# Minibinder substitutions against a bacterial Hcp protein

A phenylalanine stands out on the β-strands that form this binding site, with leucines beside it and charged and small polar side chains around it. The target is a bacterial Hcp family type VI secretion system effector, and the binder is a helical minibinder of 88 residues. All structures and binding effects described here come from prediction, and none is measured.

Target sequence: MANLIYLKLTGVTQGLISAGCSSADSIGNKYQTSHEDEIFVYELMNRITRQDNVSLNPVEIRKPIDKATPLLAQALGDNEKLTCEFLFYRTSQSGGNELYFKMVLRDAIINDIQFFYPNSLTHNETQPQESISFKFASIEWEHVVARTSSFLLWTDSTY

Starting binder sequence: SLLMRRIRAIYAEFRRNVAVIFEDHFRQFMAFVRAFQRDARAARGNKRRIKELEREARRKYQPIKRDYFGKLDVEEEKLEAALEAALQ

The predicted pose of the binder on its target:
């Protein structure tokens, strides 16, 4: 895989929610030993817009059903504060996987979970998946290789 | 082989040191965000003060970023030197 995204997820109540999420018991054939305590992320979307003030729209991800799935449902129900560390890997010039980009959400909460269970008779190659939406108080982006970084903080200046 | 074991040891030390740098930066950034949020909450409703706090946060972030990237640069230089020496 040339481009991989993993999530290290910590809750103030539950602790390291991503523990064991990329183990064989959690995601089956898709596990990787170097990322065992990180959630595998199929895709990530985030949109930041500006008119009069900056709007920090939720970060949305798609992920497999894994050990975190029931813990994330609990986090939504309890409005638990989360720290989300998204780790972006690419194939390096030497052929190994290289961490090149990080995106960190602080004081995040889950505001939406959508489960997708495809038709088992017609789509047996597509595994069950879920979409998670995170609202957050701050976001930091970092290109680790290029040494650039920036952040945005949510403020109540829109009152 | 002996060379391969030496190369693996060099990368293992690099990864350990970088992991410490990542965790230290993560902690510093978390503390920085917490401090801003505390001050912004206390200034709720005061747009001028919120804007001032945002500018302050941008200034305070720069040394945090410089220290972090500087430490990563040092570790990359150490890695390159160690690999060069091992391949001689």
């Amino acid at each position: 895989m040339a481009n991989l995204i993993y999530l290290k997820l910590t809750g103030v109540t539950q602790g390291l929610i991503s523990a064991g999420c990329s183990s064989a018991d959690s995601i089956g054939n898709k596990y990787q030993t170097s990322h065992e305590d990180e959630i595998f992320v199929y895709e990530l979307m985030n949109r930041i817009t500006r008119q009069d003030n900056v709007s920090l729209n939720p970060v949305e991800i798609r992920k497999p059903i894994d050990k975190a799935t029931p813990l994330l449902a609990q986090a939504l129900g309890d409005n638990e504060k989360l720290t989300c560390e998204f780790l972006f890997y690419r194939t390096s010039q030497s052929g190994g996987n290289e961490l090149y980009f990080k995106m960190v959400l602080r004081d995040a909460i889950i505001n939406d979970i959508q489960f997708f269970y495809p038709n088992s008779l017609t789509h047996n190659e597509t595994q069950p998946q879920e979409s998670i939406s995170f609202k957050f108080a701050s976001i930091e982006w970092e290109h680790v290789v290029a040494r650039t970084s920036s952040f945005l903080l949510w403020t109540d200046s829109t009152y | 082989s002996l060379l391969m074991r030496r190369i693996r040891a060099i990368y293992a030390e690099f990864r350990r040191n970088v992991a410490v740098i990542f965790e230290d930066h993560f902690r510093q950034f978390m503390a920085f965000v917490r401090a801003f949020q505390r001050d912004a909450r206390a200034a709720r409703g005061n747009k001028r003060r919120i804007k001032e706090l945002e500018r302050e946060a941008r200034r305070k972030y720069q040394p945090i970023k410089r220290d972090y990237f500087g430490k990563l640069d040092v570790e990359e230089e150490k890695l390159e030197a160690a690999l060069e020496a091992a391949l001689q």

Each variant is built on, and compared with, the parent sequence, meaning the best design up to that point.

## F32L

Binder Phe32, in helix 1, becomes leucine. Its original contacts are unknown, because the starting design cannot be placed reliably on the target. The variant is a poorer predicted binder and is set aside. Its placement is also uncertain, so no contacts can explain the result.

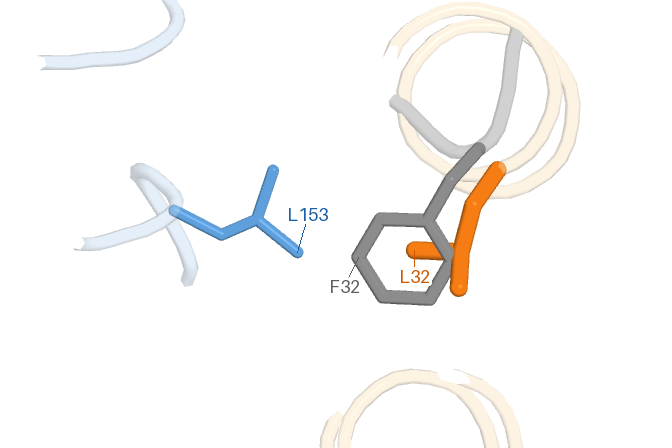
F32L near target Leu153, with the old binder laid onto the new pose, the old side chain gray, the new one orange and the target residue blue. The close-ups each come from a single predicted structure, whose polar contacts are dashed; the text follows the consensus of the predictions, so the two can differ.

## F29M

Flexible methionine replaces binder Phe29, another helix 1 residue with no assignable contacts. This variant comes out far ahead in the prediction and becomes the parent sequence. The binder now has a defined position, with Met29 resting against target Arg106 and Glu140. An unbranched side chain probably adapts to these long polar neighbours better than a rigid ring can.

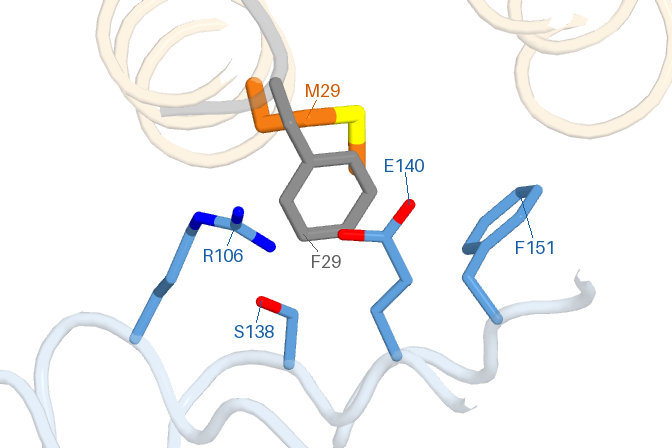
F29M with target Arg106, Ser138, Glu140 and Phe151.

## F22E

Binder Phe22, in helix 1, only grazes target Lys102 and is changed to glutamate. The substitution is expected to enhance affinity and is carried forward. Glu22 forms a salt bridge with Lys102, which apparently outweighs any repulsion from nearby target Glu85.

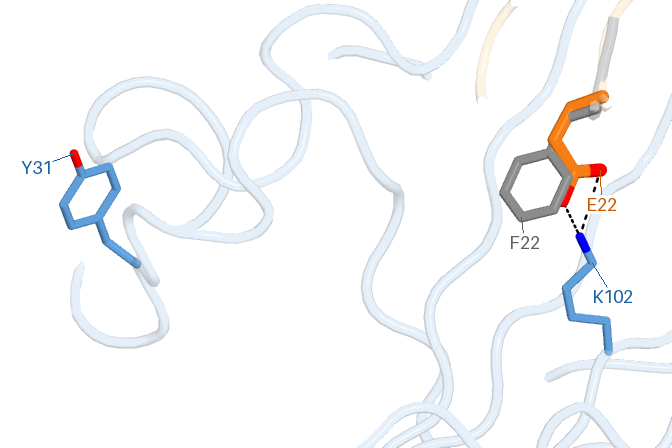
F22E with target Tyr31 and Lys102.

## R58Q and E76D

In helix 2, binder Arg58, which brushes target Phe151, becomes glutamine, and Glu76, salt-bridged to target Arg147, becomes aspartate. The pair outperforms the parent sequence in silico, and both are kept.

Gln58 lies against Phe151 and hydrogen-bonds to its backbone, while Asp76 preserves the salt bridge. Binder Lys51 gains a hydrogen bond to target Asn53, and binder Ala57 loses its packing against Phe151. The backbone bond is a plausible source of the gain, but neither substitution is tested alone.

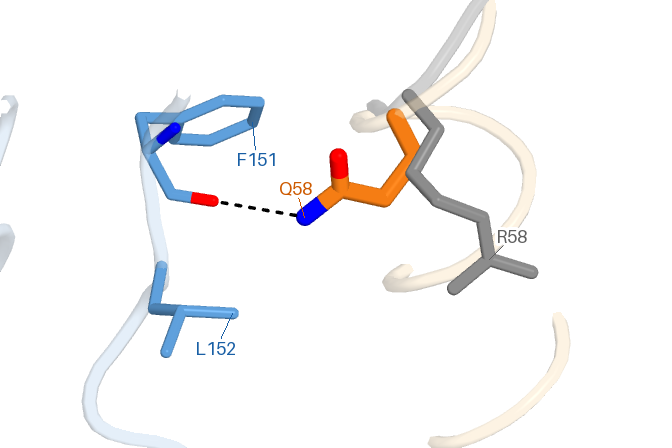
R58Q with target Phe151 and Leu152.

## F32L in the current parent sequence

Binder Phe32, now seated against target Phe151, is again replaced by leucine. This time the variant is a better predicted binder, and Leu32 is retained. Leucine keeps the same partner and may fit beside its ring with less crowding. The contrast with the first variant suggests that the benefit depends on the surrounding interface being in place.

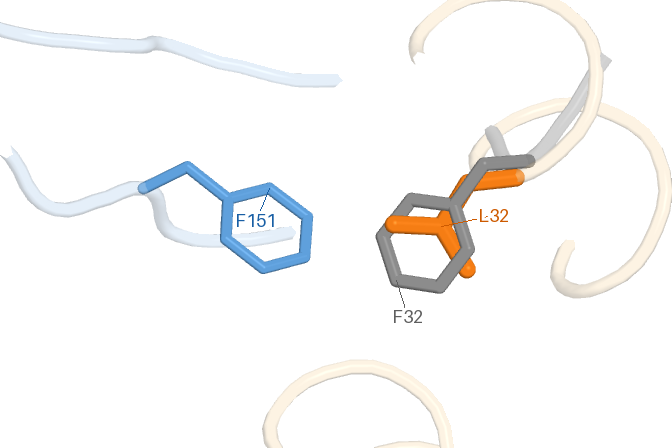
F32L beside target Phe151.

## F26W and V33I

Tryptophan replaces binder Phe26, which contacts target Thr83 and Arg106, and isoleucine replaces Val33, which contacts target Ala137, Ser138 and Leu153. Predicted binding is about the same, and neither helix 1 substitution is kept.

Trp26 hydrogen-bonds to Thr83 and stays against Arg106, while Ile33 meets Arg106 and Ser138. Binder Met30 gains contact with target Asp107, but binder Arg34 loses its salt bridge to Asp107 and Gln37 its hydrogen bond to target Tyr159. Gains and losses may cancel.

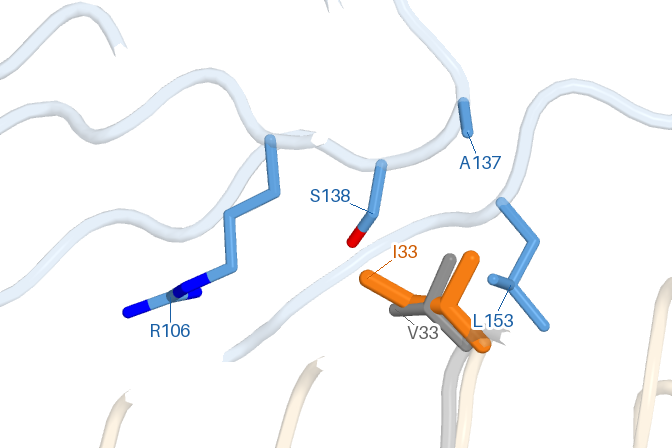
V33I with target Arg106, Ala137, Ser138 and Leu153.

## F69L

Binder Phe69, in helix 2, spreads across target Glu142, Arg147, Thr148 and Ser149. Changing it to leucine makes little difference in silico, so the parent sequence stands. Leu69 reaches only Arg147, and binder Val33 loses target Ala137 and Leu153. A new hydrogen bond from the backbone of binder Leu72 to Arg147 may compensate.

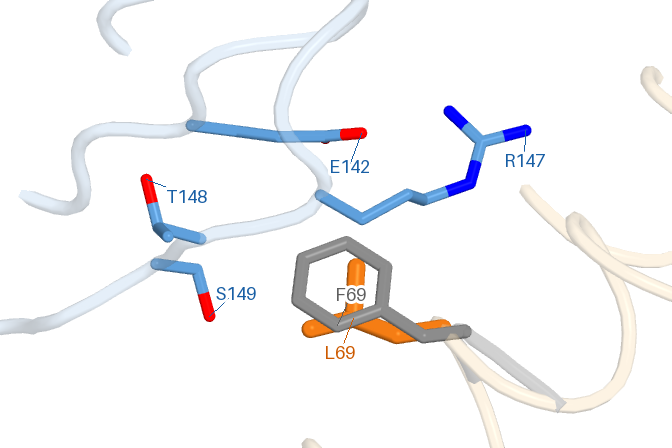
F69L with target Glu142, Arg147, Thr148 and Ser149.

## F26N

Asparagine replaces the ring of binder Phe26, which lies on target Thr83 and Arg106. The variant comes out level in the prediction and is not adopted.

Asn26 hydrogen-bonds to Arg106. Binder Lys65 trades its bond to the target Ser149 backbone for salt bridges with Glu140 and Glu142, and binder Asp76 gains a hydrogen bond to target Tyr31. Binder His25 and Val33 lose their interactions with target Glu140 and Leu153, respectively. New polar contacts seem to offset the losses.

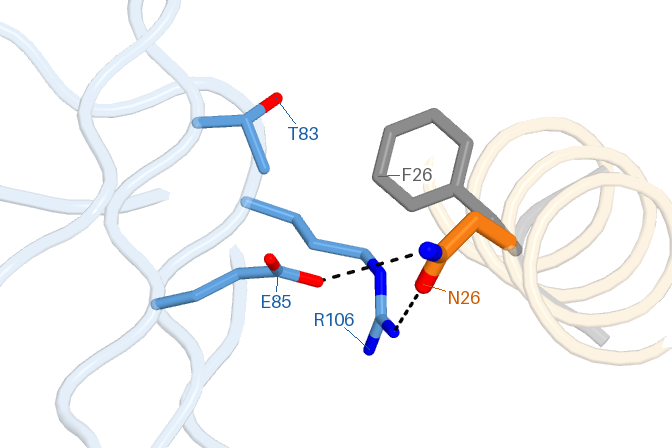
F26N with target Thr83, Glu85 and Arg106.

## M29L and F69Y

Binder Met29, now against target Arg106 and Phe151, becomes leucine, while Phe69, over target Glu142 and Arg147 through Ser149, becomes tyrosine. The variant is expected to be a weaker binder and is dropped.

Leu29 keeps methionine's partners. Tyr69 loses Thr148 but hydrogen-bonds to Glu142 and Ser149, and binder Lys65 gains packing against Ser149. These contacts do not explain the decline. Leucine's branching or the cost of burying a hydroxyl could be responsible.

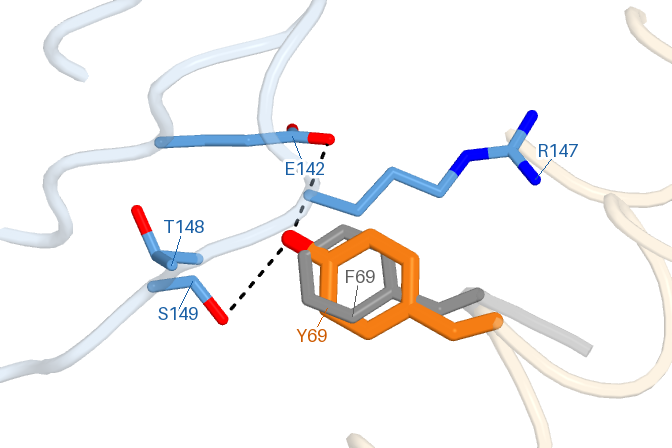
F69Y with target Glu142, Arg147, Thr148 and Ser149.

## Q37E

Binder Gln37, in helix 1, touches target Ala137 and hydrogen-bonds to Tyr159. With glutamate here, expected affinity is essentially unchanged, and glutamine stays. Glu37 preserves those interactions but also meets the like-charged target Asp107. Binder Met29 gains target Glu140, while binder Val33 loses Ala137 and Leu153. The retained hydrogen bond may help the site tolerate the charge.

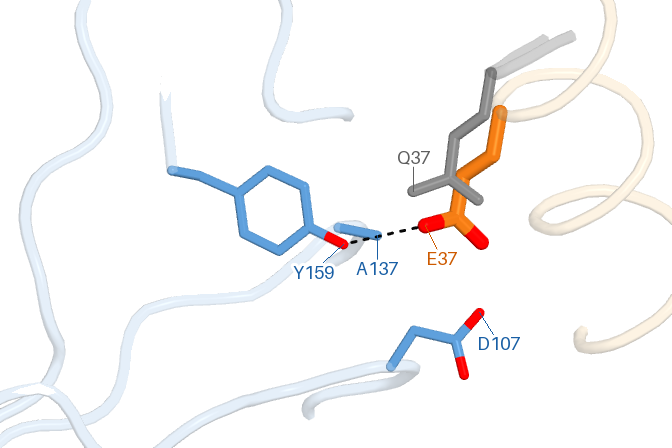
Q37E with target Asp107, Ala137 and Tyr159.

## H25D

Aspartate replaces binder His25, a helix 1 residue hydrogen-bonded to target Glu140. The substitution is expected to reduce affinity sharply and is rejected. The binder can no longer be positioned with confidence. A likely cause is that a hydrogen-bond partner for Glu140 gives way to a carboxylate that repels it.

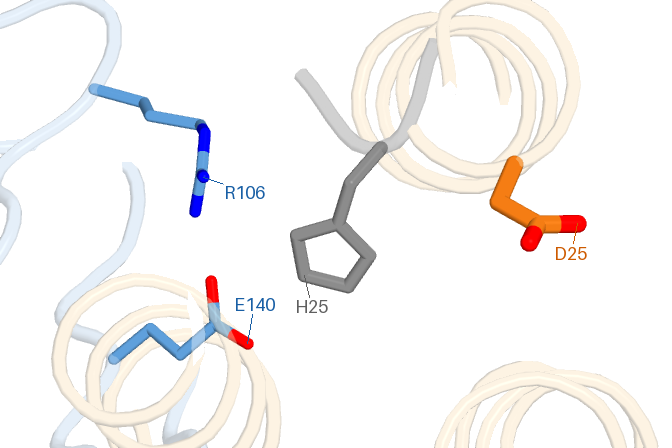
H25D, with the variant laid onto the earlier design's pose, beside target Arg106 and Glu140.

## M29L and Q58Y

Leucine replaces binder Met29, which touches target Arg106 and Phe151, and tyrosine replaces Gln58, which lies against Phe151 and bonds to its backbone. The combination underperforms in silico, leaving the parent sequence unchanged.

Leu29 retains its neighbours. Tyr58 covers target Phe151, Leu152 and Leu153, moving the backbone hydrogen bond to Leu153, while binder Val33 loses target Ala137, Ser138 and Leu153. The ring may displace helix 1, although M29L occurs in both weaker pairs and could itself be the cause.

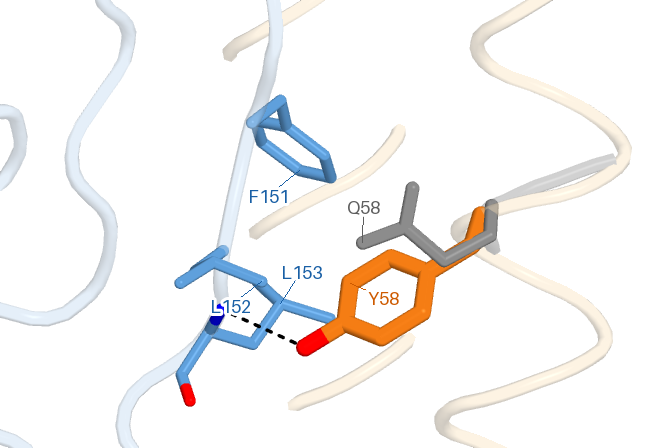
Q58Y with target Phe151, Leu152 and Leu153.

## R15E and M29Y

In helix 1, binder Arg15, in marginal contact with target Gln32, becomes glutamate, and Met29, against target Arg106 and Phe151, becomes tyrosine. The variant comes out far behind in the prediction and is discarded.

Glu15 has no consistent partner. Tyr29 hydrogen-bonds to target Ser138 and contacts Glu140 and Phe151. Binder Glu22, His25 and Phe26 lose their respective interactions with target Lys102, Glu140 and Thr83, and binder Lys51 approaches the like-charged target Arg50. As with Phe29, a ring may prevent helix 1 from seating, but an effect of the charge reversal cannot be excluded.

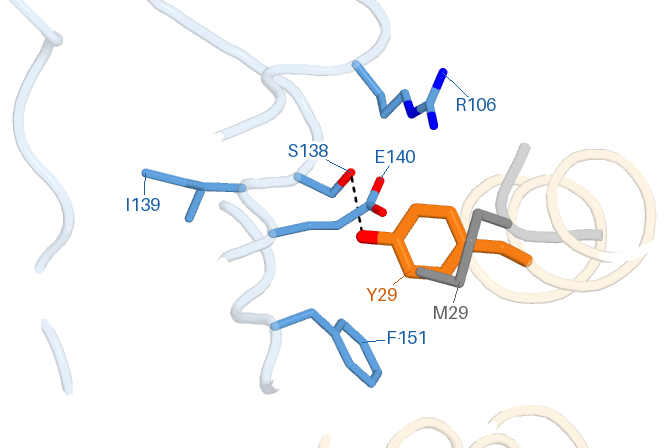
M29Y with target Arg106, Ser138, Ile139, Glu140 and Phe151.

## F36Y

Binder Phe36, in helix 1, rests on target Leu153 and Thr155. Tyrosine here performs about equally in silico and is not carried forward. Tyr36 keeps Leu153 but loses Thr155, while binder Tyr11 gains contact with target Lys30. Ring packing against Leu153, common to both residues, may be sufficient.

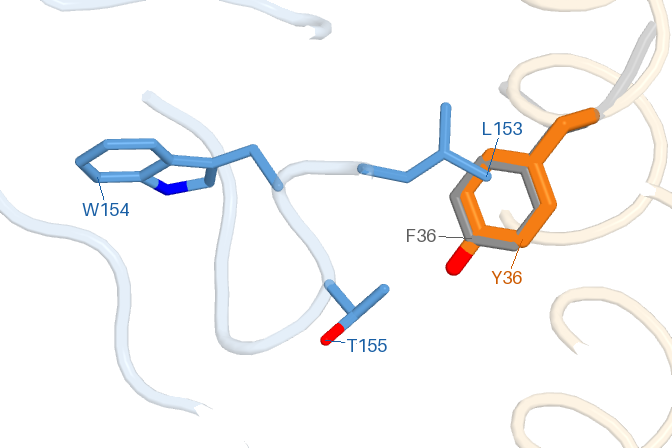
F36Y with target Leu153, Trp154 and Thr155.

## A57L

Binder Ala57, in helix 2, scarcely reaches target Phe151 and Leu153 and is enlarged to leucine. The result is a much poorer predicted binder, so alanine remains. Leu57 packs against both residues, but binder Val33 loses target Ala137 and Ser138, and binder Gln37 loses its bond to target Tyr159. The added bulk probably wedges helix 1 away from the target.

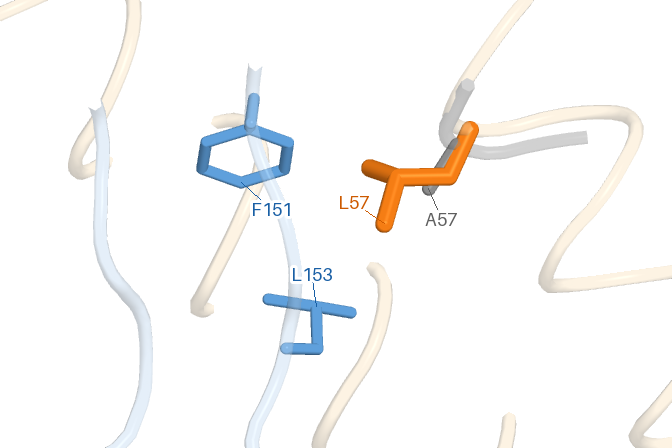
A57L with target Phe151 and Leu153.

## The design with F22E, F29M, F32L, R58Q and E76D

The best design overall carries these five substitutions. It is a far better predicted binder than the start and has a confidently modelled interface.

Final binder sequence: SLLMRRIRAIYAEFRRNVAVIEEDHFRQMMALVRAFQRDARAARGNKRRIKELEREAQRKYQPIKRDYFGKLDVEDEKLEAALEAALQ

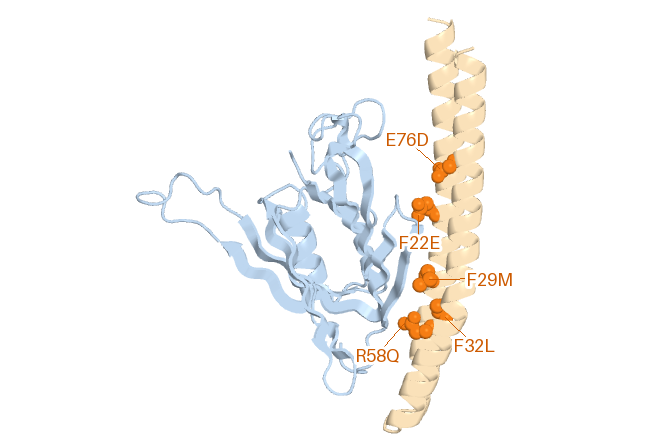
The whole final complex, with the target pale blue, the binder pale orange and side chains that differ from the start as orange spheres.

## What this target wants from a binder

The predictions favor moderately sized side chains around target Phe151: flexible Met29, aliphatic Leu32 and Gln58, which also bonds to the strand backbone. Binder Tyr61 joins this cluster, while Val33 and Phe36 cover target Leu153.

Around that core, they favor complementary polar groups. Binder Glu22 pairs with target Lys102, His25 with target Glu140, Arg34 with target Asp107, and Asp73 and Asp76 with target Arg147. Binder positions 26, 36, 37 and 69 each accept an alternative without predicted gain.

The clearest things to avoid are aspartate at binder position 25, bulk at 57 and an aromatic ring at 29. Leucine at 29 and tyrosine at 58 or 69 are suspect, though tested only in pairs. Extra local contacts appear to help only when the rest of the interface stays seated.